Shaping a nanobody against a DUF6318 domain-containing protein

The surface this nanobody covers on its target, a DUF6318 domain-containing protein from Nocardioides, is largely helical and rich in acidic side chains, with small residues and neighbouring loops completing the site. Every structure and outcome here is computed rather than measured, with effects on binding inferred from models of the complex.

The target sequence is: MSLRTLGALTLTIALALSACTGDDPEPTFAPEPSASATTSPAAASPTPVAQSPEDAVRAWVEARNRALQNGDTSGVESLSSPSCSTCEDLVEPIEAVYGSGGRFQTPGWEIAGLEVQSETDTHANLTVGLTYAAGSTIPSEGASPVEYGAENHMATFRLRHGGGRWLVDFIGYLS

The starting nanobody is: EVQLVESGGGLVQAGGSLRLSCVASGIKSTLKVMAWYRQPPGNERDWVATIARKTTIYADSVKGRFTVSRDNAKNTLYLQMNSLEPEDTATYYCWDHRNRIWGQGTLVTVSS

Co-folded model of the target and the binder:
């Protein structure tokens, strides 16, 4: 089994930047599942308190997708360990496109499958099937869109638990 | 209070070089995404280059001639401009994307 650091895998930005980005590459409370509300709690909480490693991965992917839509990476950063350089490698290109006057036209990533490989009180490793949606990126103001097709990947997510929450600490590709 | 101050502009002959600096002060967090923009006389501000931690992006009109870099210890962004053309004449501004702050600009004039 070989593990690859996520280098420049944000296809849109990596393609736009010709970046073999070298490769690295805290929210503080537990999520509250609905207590039998007749109407769903309407809180789209941008600061999810993940009670499980699975929930932390889902929250992280959702926050990255939101960053693609609006350029605000603070949510996904708050779900990332400060030491997660592979998180930065996947997120910083989004800021770079927005900082250049560009934008994304893609839903981003979808989790196709998620399996906990190991979990302790402080660490977890998961294998995650990711589908990257097709779409386009306008890399800078006035630039022509860069188009891309859908892709499927298998990734490993490593998480750390501290201070009552799970944070993503490493993301790498298996394939 | 975040402030950006550009310097290094001036008059240069076509084919010449200049290096611009942008010094950031009052930064509350690490500079992450910084950019250079330019405003030619009588025109709108155009994007020139962006630098992130591992990534640089250039407008097609300057690619191969301009290089953006930074020195995090000095909180300084640089723009090395080589093979300057009269069309590069503009006021050059630095931009801090995270803080949404413009510098005051520095004028570059490229003569034939």
């Amino acid at each position: 089994m070989s593990l690859r650091t996520l280098g420049a895998l944000t296809l849109t930005i990596a393609l736009a930047l010709s970046a073999c980005t070298g490769d690295d590459p805290e929210p503080t409370f537990a999520p509250e599942p609905s207590a039998s509300a007749t109407t769903s709690p309407a809180a789209a909480s941008p600061t999810p308190v993940a009670q499980s490693p699975e929930d932390a991965v889902r929250a992280w992917v959702e926050a990255r997708n939101r960053a693609l839509q609006n350029g605000d990476t603070s949510g996904v950063e708050s779900l990332s360990s400060p030491s997660c350089s592979t998180c930065e490698d996947l997120v910083e290109p989004i800021e770079a496109v927005y900082g250049s006057g560009g934008r994304f036209q893609t839903p981003g990533w979808e989790i196709a499958g998620l399996e906990v490989q190991s979990e302790t009180d402080t660490h977890a490793n998961l294998t995650v099937g990711l589908t990257y949606a097709a779409g386009s990126t306008i890399p800078s103001e006035g630039a022509s869109p860069v188009e891309y097709g859908a892709e499927n990947h298998m990734a490993t997510f490593r998480l750390r638990h501290g201070g009552g929450r799970w944070l993503v600490d490493f993301i790498g590709y298996l394939s | 209070e975040v402030q950006l101050v550009e310097s290094g502009g001036g008059l240069v002959q076509a084919g010449g070089s200049l290096r611009l600096s942008c010094v950031a002060s009052g930064i509350k967090s690490t500079l992450k995404v910084m950019a250079w923009y330019r405003q030619p006389p009588g025109n709108e501000r155009d994007w020139v280059a962006t630098i992130a931690r591992k990534t640089t992006i250039y407008a097609d009109s300057v690619k191969g001639r301009f290089t953006v870099s930074r020195d995090n210890a000095k909180n300084t962004l640089y723009l090395q401009m080589n093979s300057l053309e009269p069309e590069d004449t503009a006021t050059y501004y630095c931009w801090d994307h995270r803080n949404r702050i413009w510098g005051q600009g520095t004028l570059v004039t490229v003569s034939s």

Residues are numbered sequentially along each chain, not by an antibody numbering scheme. Each candidate is made from the current lead and compared with it, and all substitutions are in the binder.

What does p.Ile57Met do in CDR2, where the isoleucine rests against the target's Leu17 and Ala96? The modelled interaction gets much stronger, and this candidate becomes the current lead. Methionine only brushes the target's Ala96, Ser100, Pro139 and Ser140. Such light contacts hardly explain the gain, though shedding a stiff, branched side chain may help the loop settle.

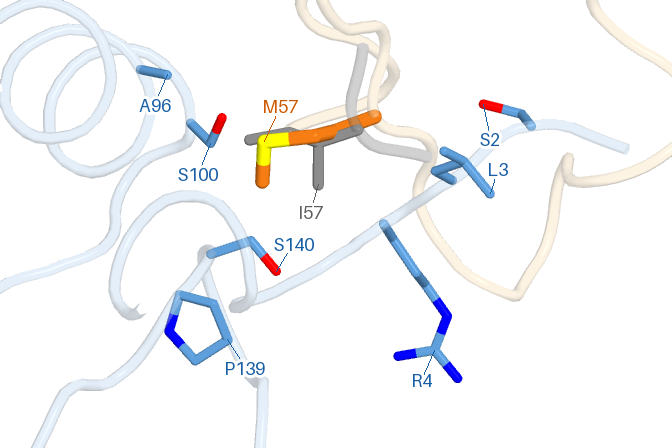
The p.Ile57Met substitution near target Ala96, Ser100, Pro139 and Ser140, with the old side chain gray, the new one orange and the target's residues blue. Here and below, any dashes link polar atoms that lie close in one sampled model; the discussion ignores those that don't recur across predictions.

How do p.Thr50Asp, p.Ala52Val and p.Met57His in CDR2 fare with p.His97Tyr in CDR3? Thr50 hydrogen-bonds to the target's Ser100, Ala52 meets its Glu92, and Met57 has the light contacts just described. His97 bonds to the target's Gly71 backbone and lies against Glu95, Tyr98 and Gly99. Together they make the modelled interaction far weaker, leaving no reliable placement for the binder. Aspartate may be unwelcome near an acidic surface, but no single substitution can be blamed.

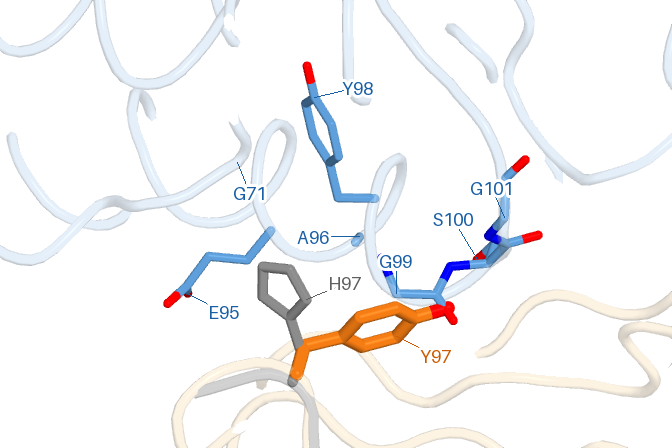
The p.His97Tyr substitution, laid onto the earlier pose, near target Gly71, Glu95, Tyr98 and Gly99.

What follows from p.Val33Trp, at a CDR1 valine that touches the target's Glu95 and Ala96? The modelled interaction weakens sharply, and the complex has no dependable arrangement. The large indole ring probably cannot fit where valine sits against the helix.

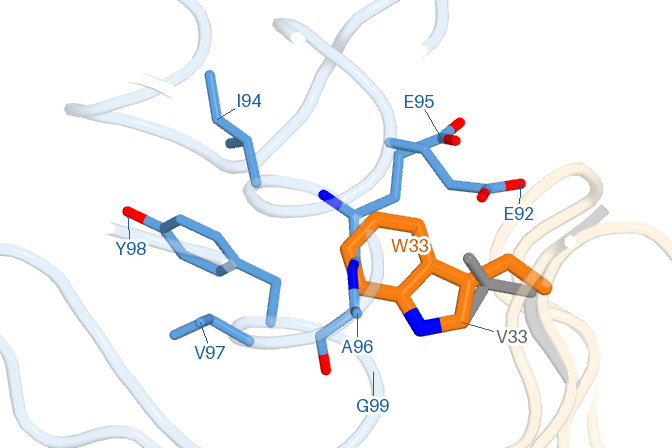
The p.Val33Trp substitution, laid onto the earlier pose, near target Glu92, Glu95 and Ala96.

What if p.Thr50Glu joins p.Trp95His, p.His97Ile and p.Arg98Lys in CDR3? Thr50 and His97 supply the hydrogen bonds to target Ser100 and Gly71, Trp95 grazes target Gly99, and Arg98 forms a salt bridge with target Glu77. The result is a much weaker modelled interaction, with the binder's position uncertain. Added negative charge or the loss of His97's polar side chain could each contribute.

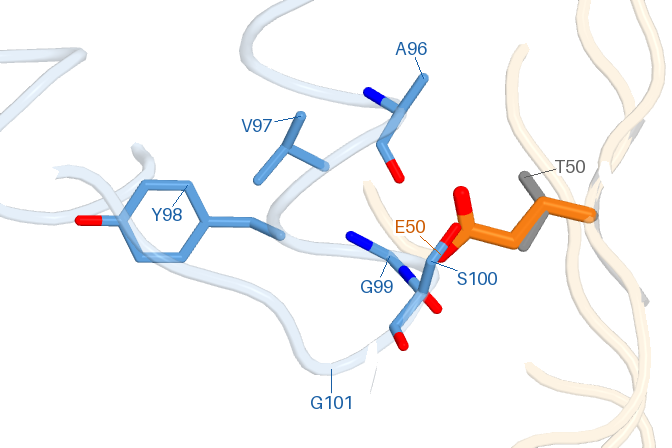
The p.Thr50Glu substitution, laid onto the earlier pose, near target Ala96, Gly99 and Ser100.

Consider p.Thr50Trp, p.Thr56Pro, p.Arg98Thr and p.Arg100Met: what do they do together? Thr50 bonds to target Ser100, Thr56 in CDR2 has no consistent partner, Arg98 pairs with target Glu77, and Arg100 in CDR3 bonds to the target's Gly71 backbone. The modelled interaction becomes far weaker, and no trustworthy pose emerges. Crowding at position 50 and the removal of positive charge are plausible causes that cannot be separated here.

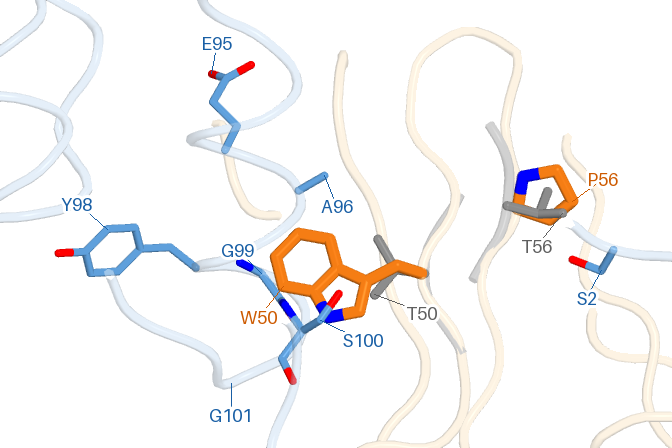
The p.Thr50Trp and p.Thr56Pro substitutions, laid onto the earlier pose, with target Ser2, Ala96, Gly99 and Ser100.

How does p.Met57Ser compare, given that methionine skims the target's Ala96, Ser100, Pro139 and Ser140? The modelled interaction is essentially unchanged, and the current lead keeps its methionine. Serine has just a faint contact with target Ser100. Since so short a side chain does about as well, the earlier gain probably came from removing isoleucine more than from anything methionine touches.

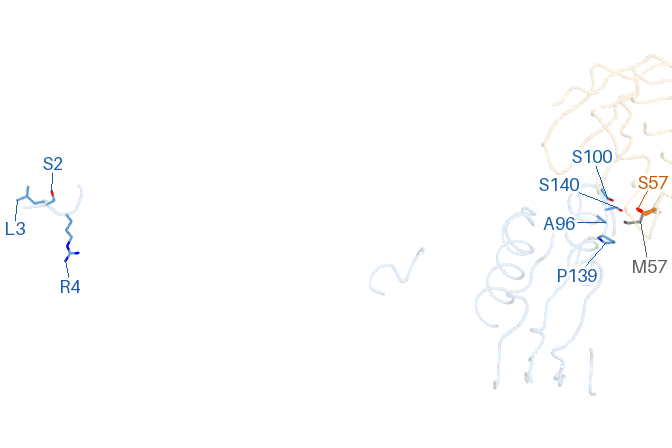
The p.Met57Ser substitution near target Ala96, Ser100, Pro139 and Ser140.

What about p.Thr50Ser, at the threonine that hydrogen-bonds to target Ser100? The modelled interaction gets much weaker. Serine still makes that bond, so the listed contact does not explain the loss. Threonine's extra methyl group may fill a small space or hold the hydroxyl in a useful orientation.

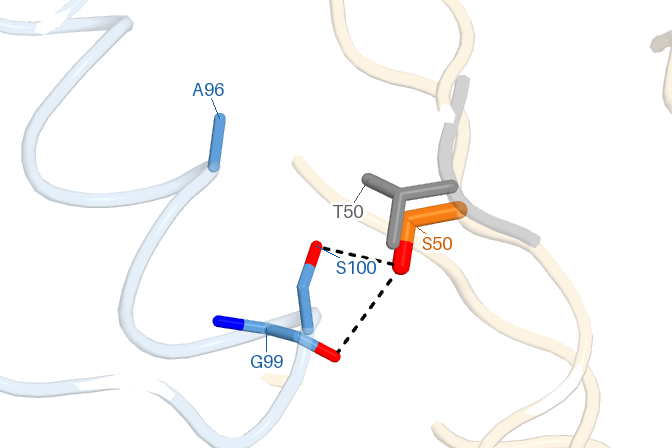
The p.Thr50Ser substitution near target Ala96, Gly99 and Ser100.

How does p.Val33Leu behave where valine meets the target's Glu95 and Ala96? It greatly weakens the modelled interaction, and the binder cannot be placed with confidence. Leucine is only one carbon larger, so together with the tryptophan result this suggests a closely fitted space that suits a short, branched side chain.

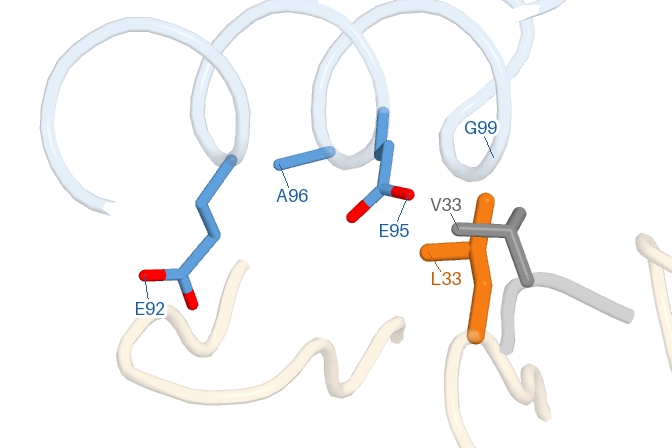
The p.Val33Leu substitution near target Glu92, Glu95, Ala96 and Gly99.

What comes of p.Thr56Trp, p.Met57Leu, p.Tyr58Asp and p.His97Thr? In CDR2, Thr56 and Tyr58 have no lasting target contacts and Met57 has only light ones, while His97 engages target Gly71, Glu95, Tyr98 and Gly99. The modelled interaction is far weaker. Trp56 and Thr55 now reach the target's Arg4 and Leu6 respectively, Leu57 grazes its Ser100, and Asp58 finds no partner. Thr97 keeps target Glu95 and Gly99 but loses Tyr98 and the Gly71 bond, which may be part of the cost.

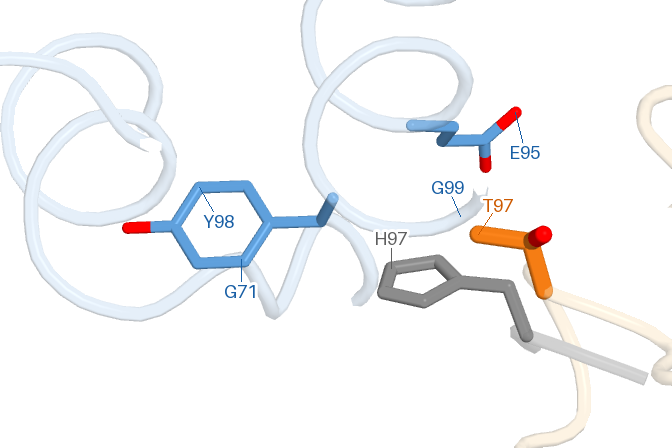
The p.His97Thr substitution near target Gly71, Glu95, Tyr98 and Gly99.

What happens with p.Ala35Leu in CDR1, where alanine only just reaches target Gly99? The modelled interaction gets weaker. Leucine presses against that glycine, the binder shifts, and Thr50 gains contact with target Ala96. Framework Asp46 moves away from the like-charged target Glu141, but Tyr37 loses its hydrogen bond to the target's Gly101 backbone and Trp47 its backbone bond to Glu141. The added bulk seems to pry the framework away.

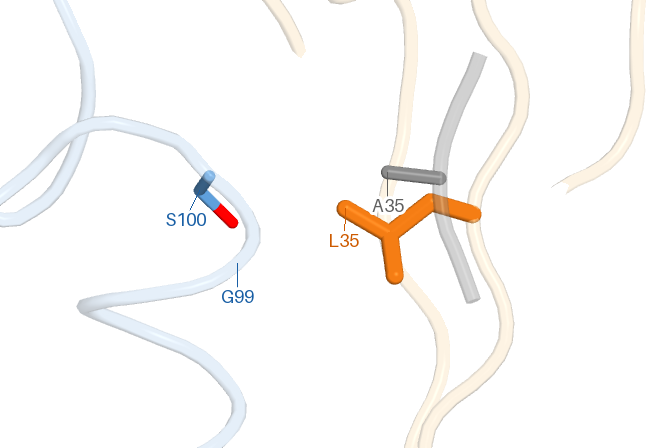
The p.Ala35Leu substitution near target Gly99 and Ser100.

What is the effect of p.Arg98Asn on a residue that pairs with target Glu77? A much weaker modelled interaction follows. Asparagine makes no stable contact, and the binder's Arg53 also loses its salt bridge with target Glu92. Position 98 probably needs both length and positive charge to reach its glutamate.

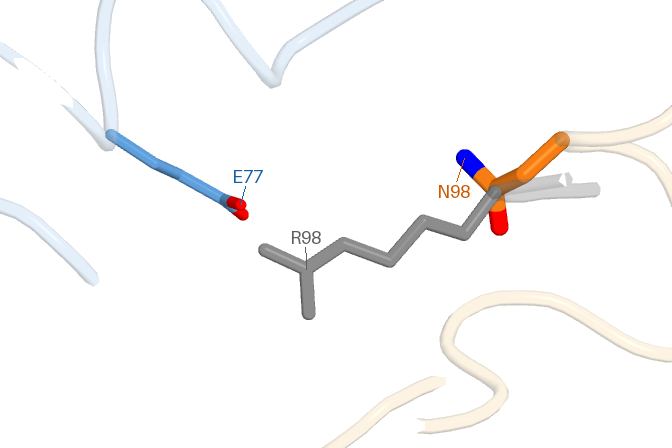
The p.Arg98Asn substitution near target Glu77.

How does p.Ala52Val fare alone, at the alanine touching target Glu92? The modelled interaction weakens greatly. Valine contacts the target's Glu92, Glu95 and Ala96, while Thr50 gains a bond to its Gly99 backbone and Met57 settles against its Ser100. However, Val33 loses target Ala96, Tyr37 its bond to target Gly101, and Arg53 its backbone bond to target Glu92. Valine likely acts as a wedge, making contacts at its neighbours' expense.

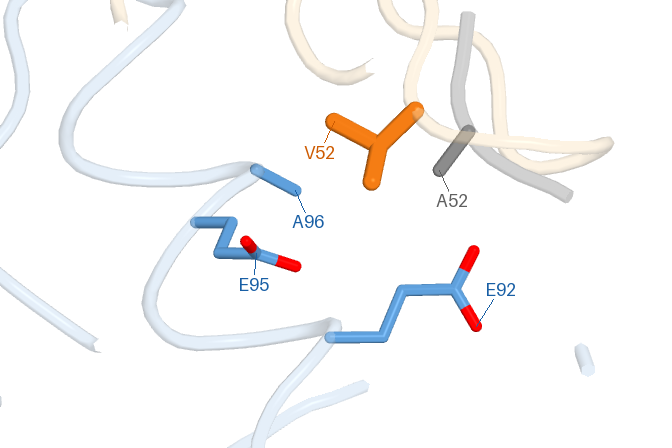
The p.Ala52Val substitution near target Glu92, Glu95 and Ala96.

What do p.Lys32Leu, p.Arg53Val, p.Thr56Val and p.Trp95Leu do as a set? Lys32 in CDR1 forms salt bridges with target Glu77 and Glu88, and Arg53 in CDR2 with target Glu88 and Glu92, whose side it also holds through a backbone hydrogen bond. Thr56 has no regular partner, and Trp95 brushes target Gly99. The modelled interaction gets far weaker, with no credible docking arrangement. Trading positive charges for hydrocarbon probably suits this acidic face poorly, though the individual effects are unknown.

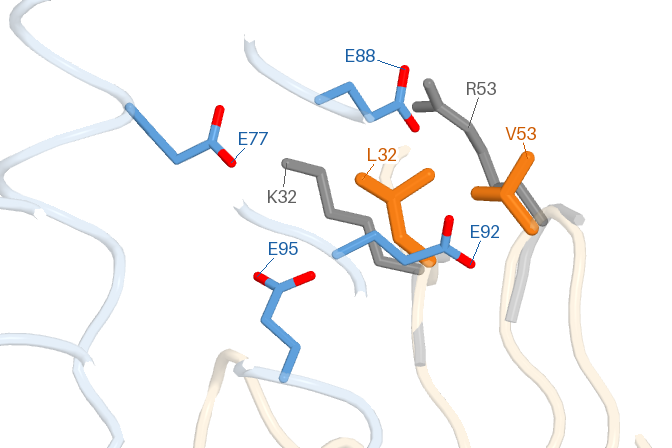
The p.Arg53Val and p.Lys32Leu substitutions near target Glu77, Glu88, Glu92 and Glu95.

And p.Arg53Tyr by itself, replacing the arginine paired with target Glu88 and Glu92? This makes the modelled interaction much weaker. Tyrosine lies against Glu92 and the binder's Thr55 gains a hydrogen bond to it, but the salt bridges and backbone bond are gone, and Val33 loses target Ala96. A neutral ring apparently cannot stand in for charge pairing here.

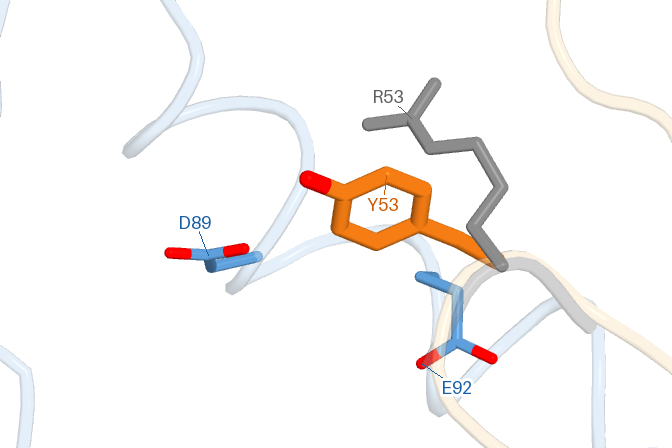
The p.Arg53Tyr substitution, with the old binder laid onto the new pose, near target Asp89 and Glu92.

Where does p.His97Gln lead, given histidine's bond to the target's Gly71 backbone and its contacts with Glu95, Tyr98 and Gly99? The modelled interaction gets stronger, and this candidate takes over as the current lead. The pose shifts, with glutamine keeping those contacts and adding a hydrogen bond to the target's Gly99 backbone. Its flexible amide may span the two glycines more readily than a rigid ring.

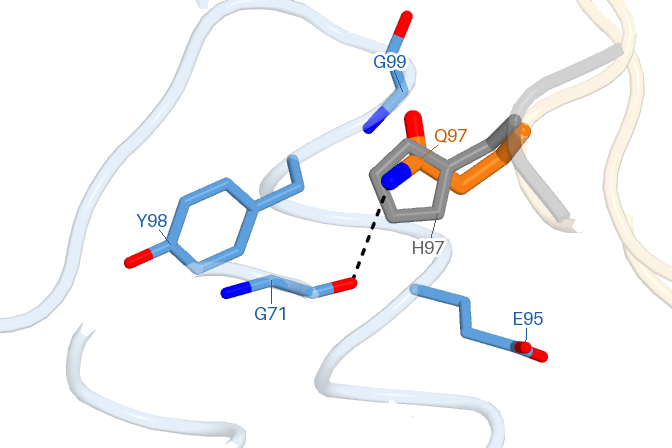
The p.His97Gln substitution, with the old binder laid onto the new pose, near target Gly71, Glu95, Tyr98 and Gly99.

How do p.Ala35Val, p.Arg53Gly, p.Tyr58Phe and p.Trp95Tyr combine? Ala35 and Trp95 lightly touch target Gly99, Tyr58 has no steady partner, and Arg53 now pairs with target Asp89 and Glu92 and keeps its backbone bond to the latter. The modelled interaction is much weaker. Val35 presses on target Gly99, Gly53 only skims target Glu92, and Phe58 and Tyr95 hold nothing consistently. As the binder shifts, Ala52, Thr55 and Met57 meet target Ala96, Val33 leaves it, and Tyr37 loses its bonds to target Gly99 and Gly101. Lost charge at 53 and bulk at 35 are likely contributors, judging by the earlier single substitutions.

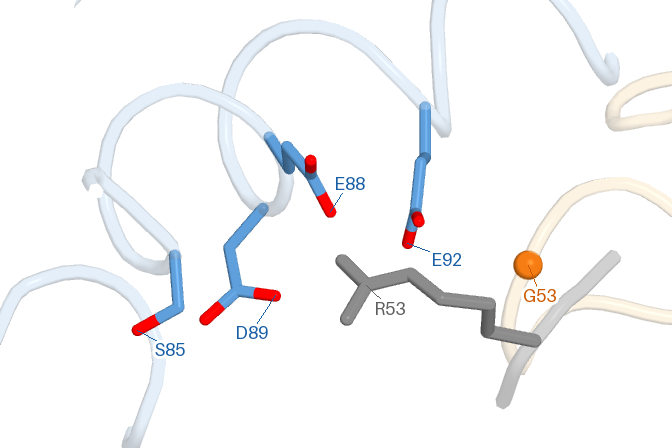
The p.Arg53Gly substitution near target Ser85, Glu88, Asp89 and Glu92.

What results from p.Lys32Gly, p.Ala52Gly, p.Thr56Ile and p.Arg98Lys? In the current lead, Lys32 merely grazes target Glu88 and Glu95, Ala52 touches target Glu92, Thr56 has no consistent contact, and Arg98 pairs with target Glu77 and Glu95. The modelled interaction gets stronger, making this the current lead. Gly32 and Ile56 have no lasting partners, Gly52 brushes target Glu92, and Lys98 keeps the Glu77 salt bridge. In the shifted pose, Lys54 rests against target Asp89 and Thr55 against target Ala96. Smaller residues may let the loops sit closer, but no one substitution can take the credit.

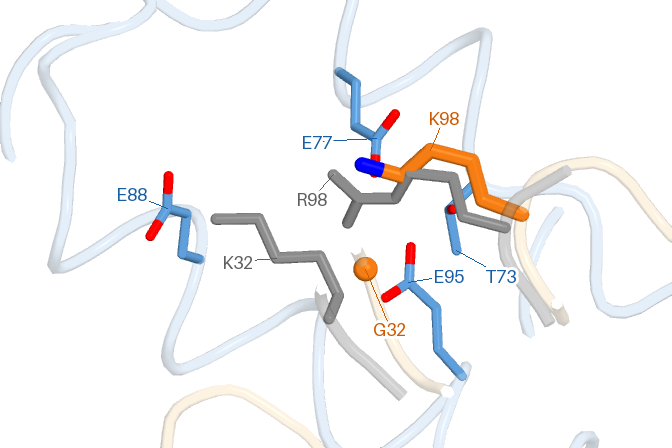
The p.Arg98Lys and p.Lys32Gly substitutions near target Thr73, Glu77, Glu88 and Glu95.

That candidate is the best overall, with a confidently predicted interface and a modelled interaction far stronger than at the start. It carries p.Lys32Gly, p.Ala52Gly, p.Thr56Ile, p.Ile57Met, p.His97Gln and p.Arg98Lys.

Its sequence is: EVQLVESGGGLVQAGGSLRLSCVASGIKSTLGVMAWYRQPPGNERDWVATIGRKTIMYADSVKGRFTVSRDNAKNTLYLQMNSLEPEDTATYYCWDQKNRIWGQGTLVTVSS

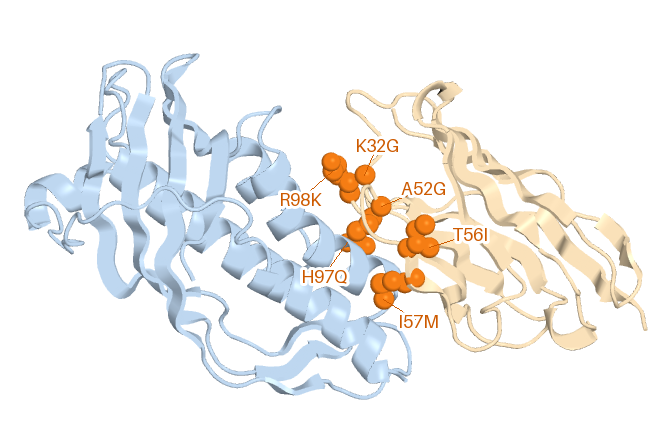
The whole final complex, with the target pale blue, the binder pale orange and the side chains that differ from the start as orange spheres.

For this target, the predictions favor positive side chains facing the acidic residues. Binder Arg53 pairs with target Glu88 and Asp89, and a long cation at 98 with target Glu77. Lys54 and Arg100, neither tested alone, pair with target Asp89 and Asp72. They also favor polar groups that meet the target's small residues: Gln97 at the Gly71 and Gly99 backbones, Thr50 at Ser100, and framework Tyr37 at the Gly99 and Gly101 backbones, with Trp47 lying against Ser100, Ser140 and Glu141.

Near the target's Glu92 to Gly99 stretch, the models prefer compact binder residues: valine at 33, alanine at 35, and alanine or glycine at 52. At 57, methionine and serine both suit better than isoleucine. The changes they disfavor are added bulk at 33, 35 or 52, loss of charge at 53 or 98, and trimming Thr50 to serine, and they give little reward for new contacts that displace the existing hydrogen bonds.